Scientist: Which surface does this 78-residue minibinder cover on its target, a Mor transcription activator domain-containing protein from Gammaproteobacteria?

Target: MVIEIIAIIGLNSTMKLIKSFGGTTFPIGKGIRFLGGPNAKRLRTILSDAEIKELSIYFAGVPLYLPRCDRVLREIRNRVFLKEYHAMRQAGASSLKCMRELPPKYGVTDRYGWDLLKKHRELVKSTGSVK

Starting binder: MSERERDLKELLDRLMEVMSPEEALAMVVRIAEGMKGMSERDARILLKELLEEFGVKNPPSDEEVERYVKAGKEFAEE

A model of the two together, with the target as the first chain:
């Protein structure tokens, strides 16, 4: 489905769809009822009238399944968490102080935070020297 | 196709070698969003680490990473 959307409206406009509506099933109708309706109005915030019309012609009442990919968001959060933890440790903060402050800041549980530190230690130990 | 679109397409193609088109496209969007407000240096480090984590077998050159970061940040900041 996403390859077809790219072919119709281009990569940049398809990325805008994923940015704004990723993780949803977006209703695409047909004809003037859709084009004058509320769902087409929502699309006009990011797409041209021509692009919306092309989508309605191609998909003709078939909903768009727009992906989100939460895995990447979690990986970014985890990397920023680890960076701040090690900066605080180098500045002299205890691990207990770090783990009191950082898990709530990043929206994770204390257990998740400790598990993340353990996984990171194991990863560093299993890789060769960084040069 | 614009220069930004060409660069983001190259990044998308690298990810599609190791994941579905749906996952790859969403990942490009989320990586670009994750770069918002980062320094260019930090964004390059992030991108390299993410591509390694996801198992991209033909890692981009430093020049390619710089282009992808610039394109991603421009998309996220418009």
């Amino acid at each position: 489905m996403v390859i077809e959307i790219i072919a119709i409206i281009g990569l940049n406009s398809t990325m805008k769809l994923i940015k704004s509506f990723g993780g949803t099933t977006f209703p695409i109708g047909k004809g003037i009822r859709f084009l004058g309706g509320p769902n087409a109005k929502r699309l006009r915030t990011i797409l041209s009238d021509a692009e919306i019309k092309e989508l309605s012609i191609y998909f003709a009442g078939v909903p768009l399944y727009l992906p989100r990919c939460d895995r990447v968001l979690r990986e970014i959060r985890n990397r920023v968490f680890l960076k701040e933890y090690h900066a605080m440790r180098q500045a002299g903060a205890s691990s207990l102080k770090c783990m009191r402050e950082l898990p709530p800041k990043y929206g994770v549980t204390d257990r998740y935070g400790w598990d993340l530190l353990k996984k990171h230690r194991e990863l560093v130990k299993s890789t060769g020297s960084v040069k | 196709m614009s220069e930004r679109e060409r660069d983001l397409k190259e990044l998308l193609d690298r990810l599609m070698e190791v994941m579905s088109p749906e996952e790859a496209l969403a990942m490009v969007v989320r990586i670009a969003e994750g770069m918002k407000g980062m320094s260019e240096r930090d964004a390059r480090i992030l991108l390299k680490e993410l591509l390694e984590e996801f198992g991209v077998k033909n890692p981009p050159s430093d020049e390619e990473v710089e282009r992808y970061v610039k394109a991603g940040k421009e998309f996220a900041e418009e």

Colleague: It covers a largely hydrophobic patch including target V2, I3, M15, I18, C69 and V72, bordered by positively charged K19, R79 and K83. Binder helix 2 supplies much of the contact. All structures and binding changes here are computed predictions, not measurements.

Scientist: Call the best design so far the baseline, and build each trial on it. Does P21W/M27Q/I31Y/E33W weaken the interaction?

Colleague: Yes, it is predicted to weaken it greatly. In the baseline, binder P21, M27 and E33 rest against target I3, V72 and K19, while binder I31 grazes V72. The aromatics may crowd helix 2, but the variant cannot be placed reliably.

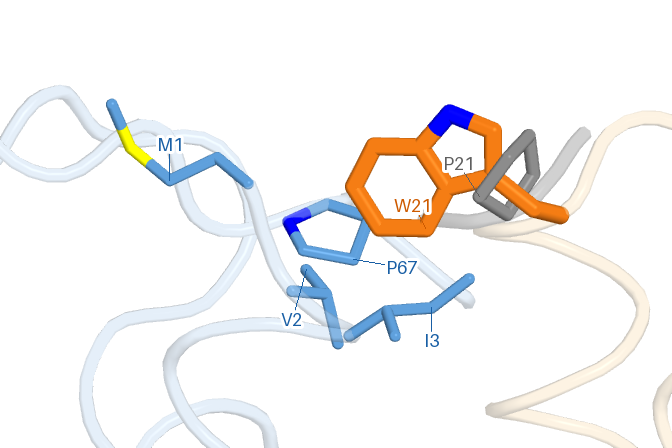
P21W near target V2, I3 and P67, with the old side chain gray, the new one orange and target residues blue. Here and below, any dashes link polar atoms that lie close in one sampled model; only those that persist from model to model count as bonds in the text.

Scientist: So if I introduce L8D/A26I/E78P, does binding go down?

Colleague: Yes, predicted binding drops sharply. Binder A26 nestles against target P67, R68 and C69, whereas isoleucine only brushes C69, suggesting too little room. Binder D8 puts a charge against hydrophobic target M15. The binder shifts, and its E5 loses a hydrogen bond to target N12.

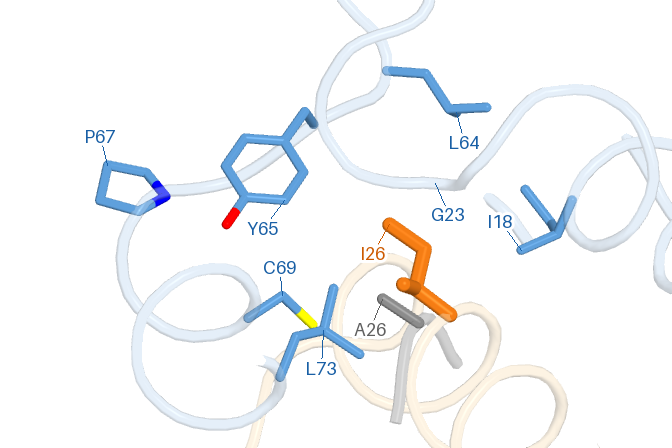
A26I beside target I18, P67 and C69.

Scientist: Is the interaction likely to be reinforced by E5R/M27I/R30L/F75L?

Colleague: No, likely severely undermined. The mutations replace binder E5 and R30, which hydrogen-bond to the target backbone at N12 and I18, and remove the ring covering target M15, K16 and K19. The new contacts are too uncertain to describe.

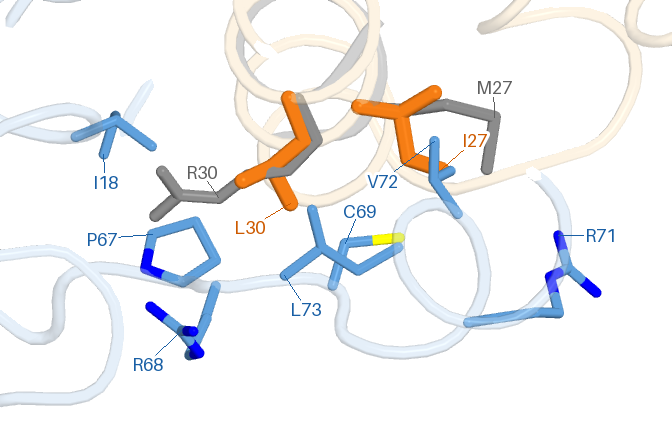
R30L and M27I overlaid on the earlier pose, near target I18, R68 and V72.

Scientist: Should A26S/E33D/E49Q/F75Y be considered a downgrade from the baseline?

Colleague: Yes, a large predicted downgrade. The mutations look mild, but serine adds polarity beside target C69, and glutamine cannot keep binder E49's salt bridge to target R79. Without a dependable bound structure, these remain possible causes.

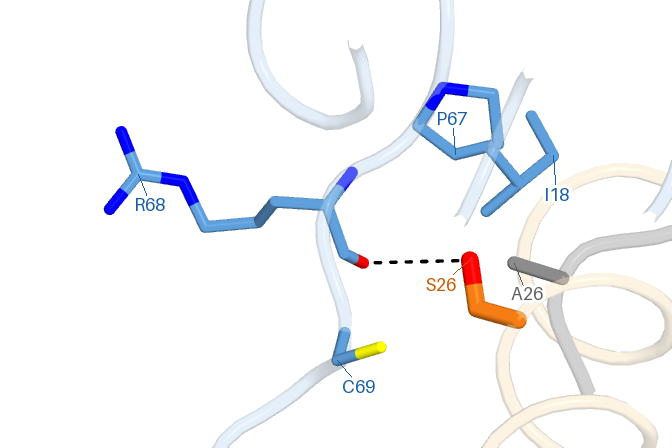
A26S among target P67, R68 and C69.

Scientist: Could you tell me whether R4H/R30S/I45E loses or gains affinity?

Colleague: It gains predicted affinity and becomes the baseline. Binder R30 sits near target R68, a like charge. Serine removes that likely repulsion, keeps touching target V72 and L73, and hydrogen-bonds to the backbone of C69 instead of I18. Binder E45 and E33 gain salt bridges to target K83 and K19, while H4 has no lasting contact. Better charge matching may explain the gain.

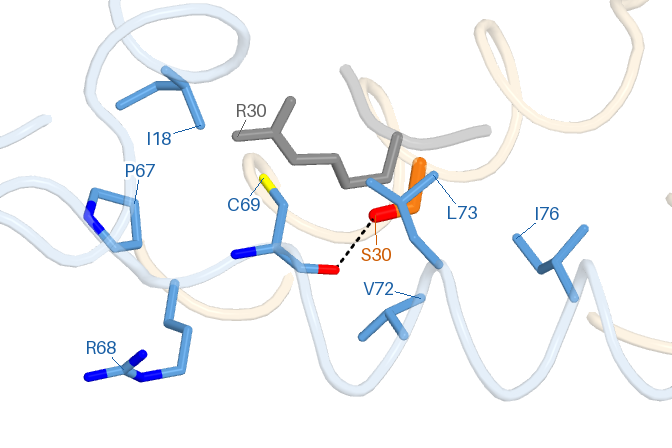
R30S with target R68, C69, V72 and L73.

Scientist: Is E22W/L25A/L46M/E53Y harmful or helpful to the complex?

Colleague: Very harmful, by prediction. Binder W22 spreads over target V2, I18, L66 and P67, but A25 scarcely reaches V2 and I18, which leucine covers. Binder Y53 trades a salt bridge with target R79 for a hydrogen bond to E75. The added contacts apparently cannot repay those losses.

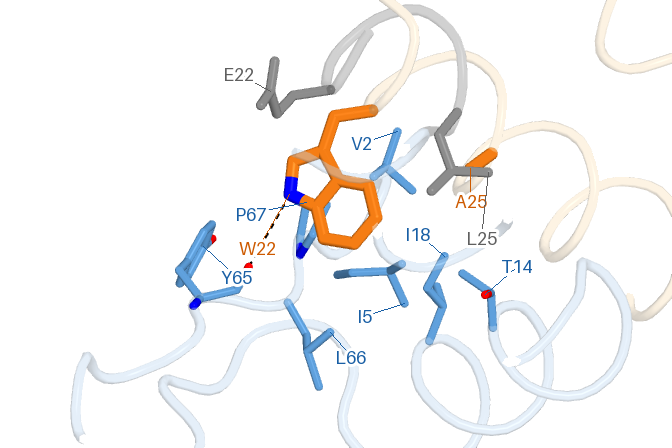
E22W and L25A near target V2, I18 and P67.

Scientist: Does M16A/L25F/G34K weaken the interaction?

Colleague: Yes, the modelled interaction is far weaker, with no trustworthy placement. Binder M16 normally lies against target I3, which alanine may not reach, and phenylalanine may be too bulky for leucine's place against target V2 and I18.

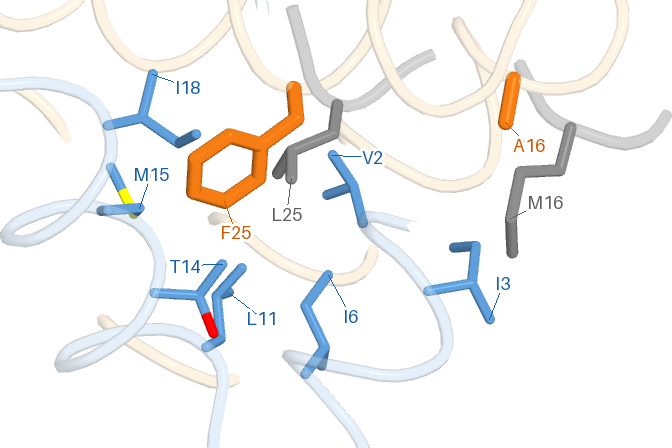
L25F and M16A near target V2, I3 and I18.

Scientist: If I introduce E22M/A26F/E33Y/D42W, does binding go down?

Colleague: Yes, it is expected to drop steeply. Phenylalanine probably overfills binder A26's space beside target C69, and tyrosine cannot preserve the salt bridge to target K19. How this variant would sit is unclear.

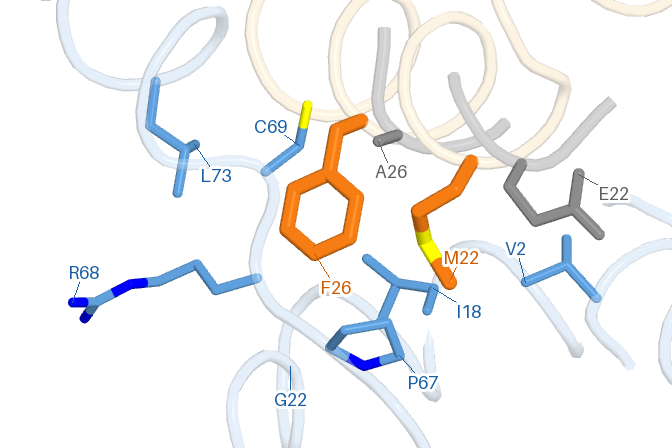
A26F and E22M near target V2, P67 and C69.

Scientist: Is E5F/S30Q/L46D likely to reinforce the interaction?

Colleague: No, it is predicted to undermine it badly. Binder F5 touches target G10 and L11 but lacks glutamate's hydrogen bonds to the L11 and N12 backbone. Binder Q30 loses serine's bond to target C69. The binder moves, its E23 gaining a salt bridge to target R79 as its E45 parts from K83.

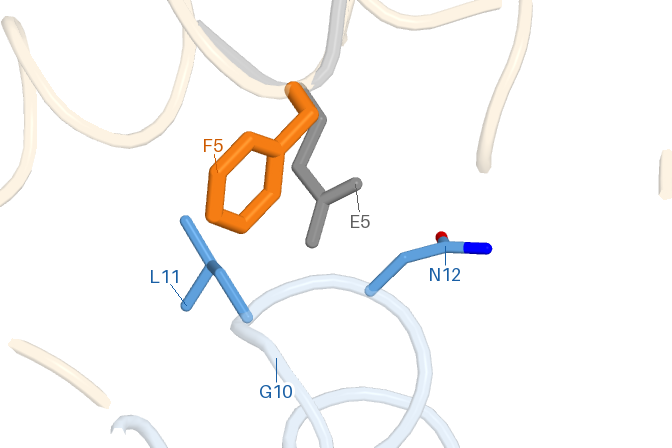
E5F by target G10, L11 and N12, with the old binder overlaid on the new pose.

Scientist: Would K9R/L25I/V28R/E45A count as a downgrade?

Colleague: No, the prediction is essentially a lateral move, so the baseline stays. Binder I25 keeps target V2 and I18 covered, and the arginines retain contact with target L11 and M15, plausibly through their hydrocarbon stems. The salt bridge to target K83 goes, perhaps offset by new contacts from binder H4 and L8.

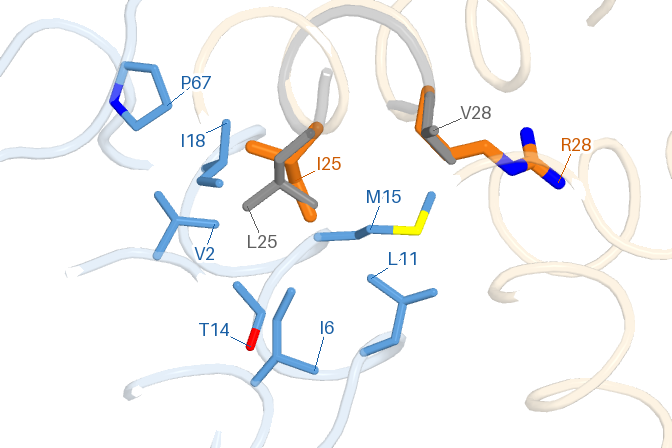
L25I and V28R near target V2, M15 and I18.

Scientist: Does M16R/E22I/E45Y lose or gain affinity?

Colleague: It loses predicted affinity. Binder I22 adds contact with target P67, but R16 only skims target I3, a hydrophobic partner probably better suited to methionine. Binder Y45 touches target K83 without the former charge pairing.

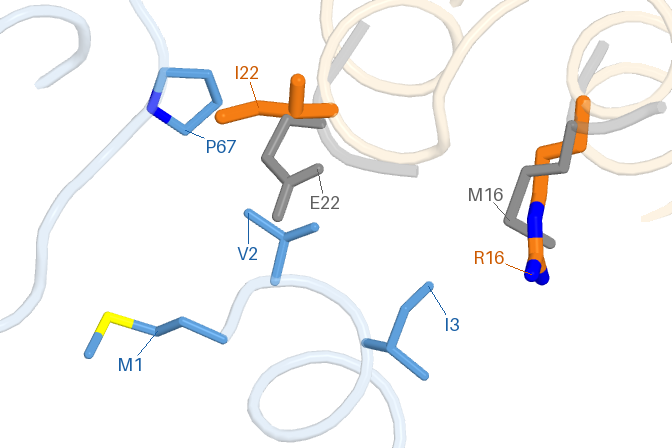
E22I and M16R near target V2, I3 and P67.

Scientist: Is K9M/E22D/F75W/E78Q harmful or helpful?

Colleague: Helpful in the prediction, so this is the new baseline. Binder W75 keeps a ring against target N12, M15 and K16 and adds a hydrogen bond to N12's backbone, which phenylalanine's side chain cannot donate. Binder M9 stays on target L11, D22 meets target P67 instead of V2, and S30 gains a bond to target L73's backbone. The trial does not separate these contributions.

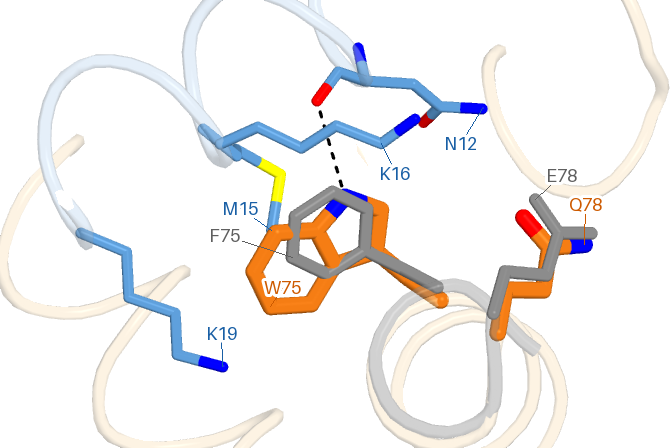
F75W and E78Q with target N12, M15, K16 and K19.

Scientist: Does E5A/L25V/E45I weaken the interaction?

Colleague: Yes, it weakens the computed interaction. Binder V25 still reaches target V2 and I18, and position 45 only grazes target K83 either way. The clearest loss is binder E5's hydrogen bonding to the target backbone, which alanine cannot replace.

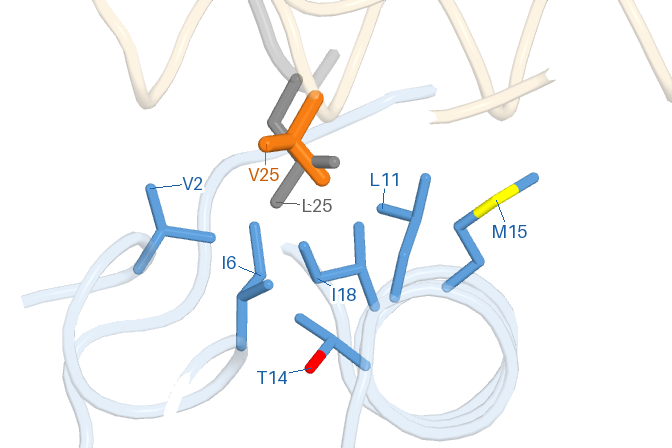
L25V among target V2, M15 and I18.

Scientist: So with D22W/E45W/W75T, does binding go down?

Colleague: Yes, predicted binding falls a long way. Both new tryptophans broaden their contacts, but binder T75 keeps only target M15 and loses the hydrogen bond to N12. Bulk elsewhere seems a poor substitute for that ring.

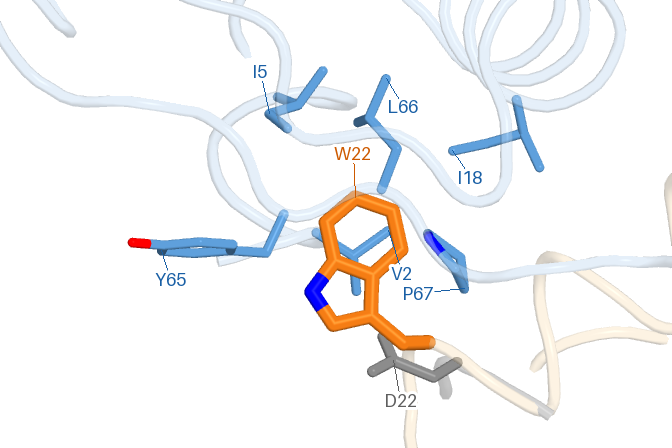
D22W near target V2, I5, I18, L66 and P67.

Scientist: Is the interaction likely to be reinforced by A32V/E33K/W75Y?

Colleague: No, likely undermined. Binder K33 faces target K19 with a like charge, probably turning attraction into repulsion. Binder Y75 keeps the bond to target N12 but loses K16, and V32's added contact with target M15 appears insufficient to compensate.

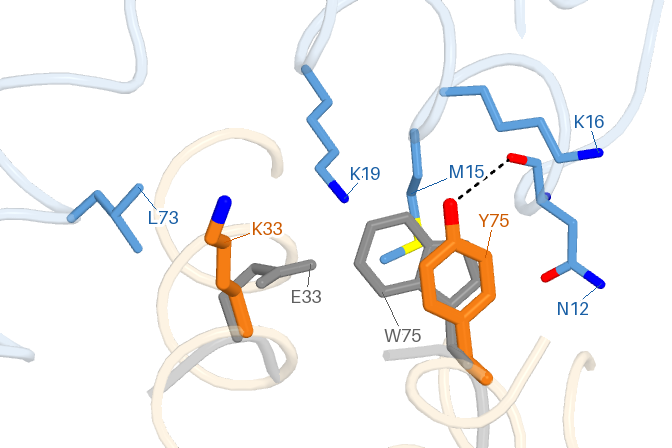
W75Y and E33K near target N12, M15 and K19.

Scientist: Should we consider G34S/F54L/Y68M a downgrade?

Colleague: No, it is a predicted upgrade and becomes the baseline. Direct contacts do not explain it: binder S34 only brushes target L73 and I76, while L54 and M68 make no persistent contact. Elsewhere, binder E45 and E49 gain salt bridges to target K83 and R79, so helix 3 may settle differently.

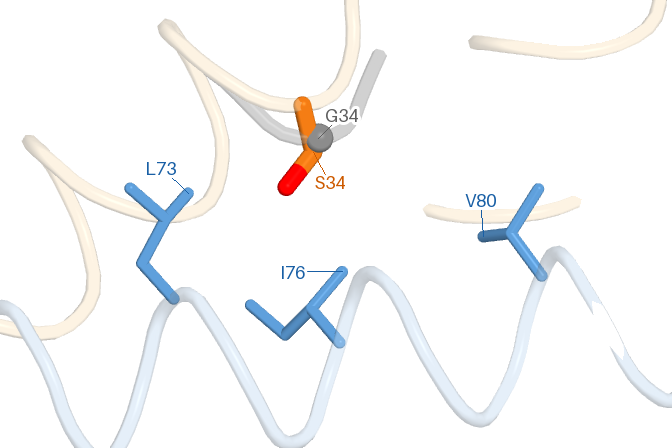
G34S near target L73, I76 and V80.

Scientist: Can you tell me whether M9E/D22E/L25A loses or gains affinity?

Colleague: It loses much of its predicted affinity. Binder E22 gains a hydrogen bond to target M1's backbone, but E9 sets a charge against target L11, and A25 no longer reaches target I18. Shortening the leucine again may leave a hydrophobic gap.

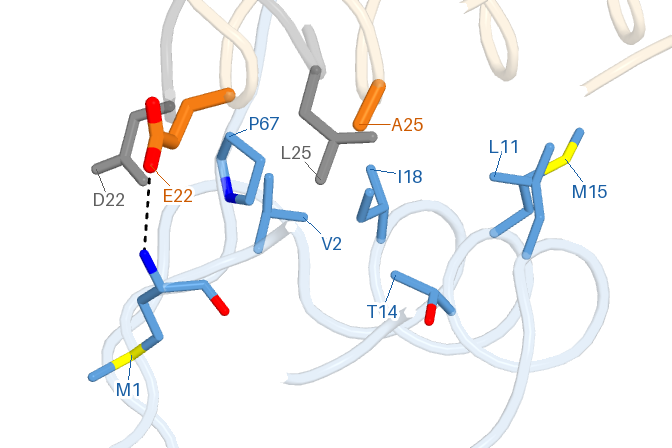
L25A and D22E near target M1, V2, I18 and P67.

Scientist: Is E33W/S34W/W75M harmful or helpful to the complex?

Colleague: Harmful, as modelled. Binder W34 hydrogen-bonds to target L73's backbone and lies across I76, R77, V80 and Y106. However, binder W33 forfeits the salt bridge to target K19, and M75 touches only target N12. Those losses seem to outweigh the gain.

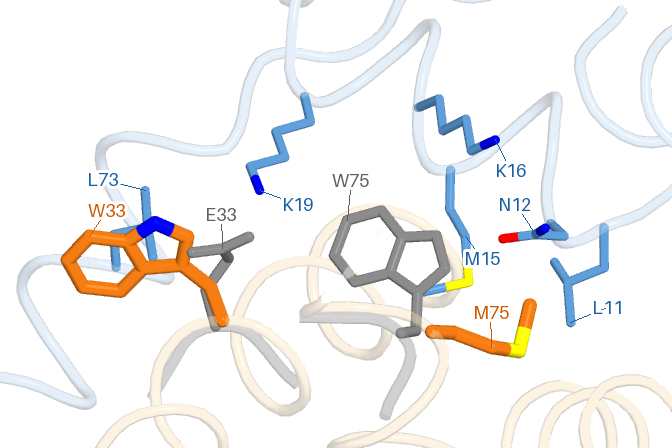
W75M and E33W near target N12, M15, K19 and L73.

Scientist: Which design is best overall?

Colleague: The one combining R4H/R30S/I45E, K9M/E22D/F75W/E78Q and G34S/F54L/Y68M. It is predicted to bind far better than the start, with a confidently modelled interface.

Final binder: MSEHERDLMELLDRLMEVMSPDEALAMVVSIAESMKGMSERDARELLKELLEELGVKNPPSDEEVERMVKAGKEWAEQ

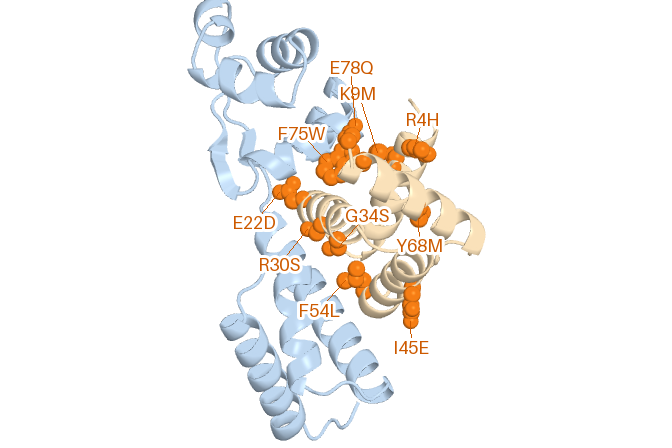
The final complex, with the target pale blue, the binder pale orange and side chains that differ from the start as orange spheres.

Scientist: What does this target want from a binder?

Colleague: The mutations come in groups, so preferences at single positions are inferences. On helix 2, the predictions favor leucine or isoleucine at 25 against target V2 and I18, small alanine at 26 beside C69, and serine at 30 bonding to the target backbone. Binder M16, M27 and V29 add hydrophobic contact, while glutamate at 5 and tryptophan at 75 hydrogen-bond to the backbone around target N12.

They also favor acids facing the positive border: binder E33 for target K19, and binder E45, E49 and E53 for target R79 and K83, although E45 appears dispensable. They disfavor enlarging binder position 26, shrinking 25, giving up the ring at 75, placing positive charge near target K19 or R68, and adding large aromatics at the expense of established contacts.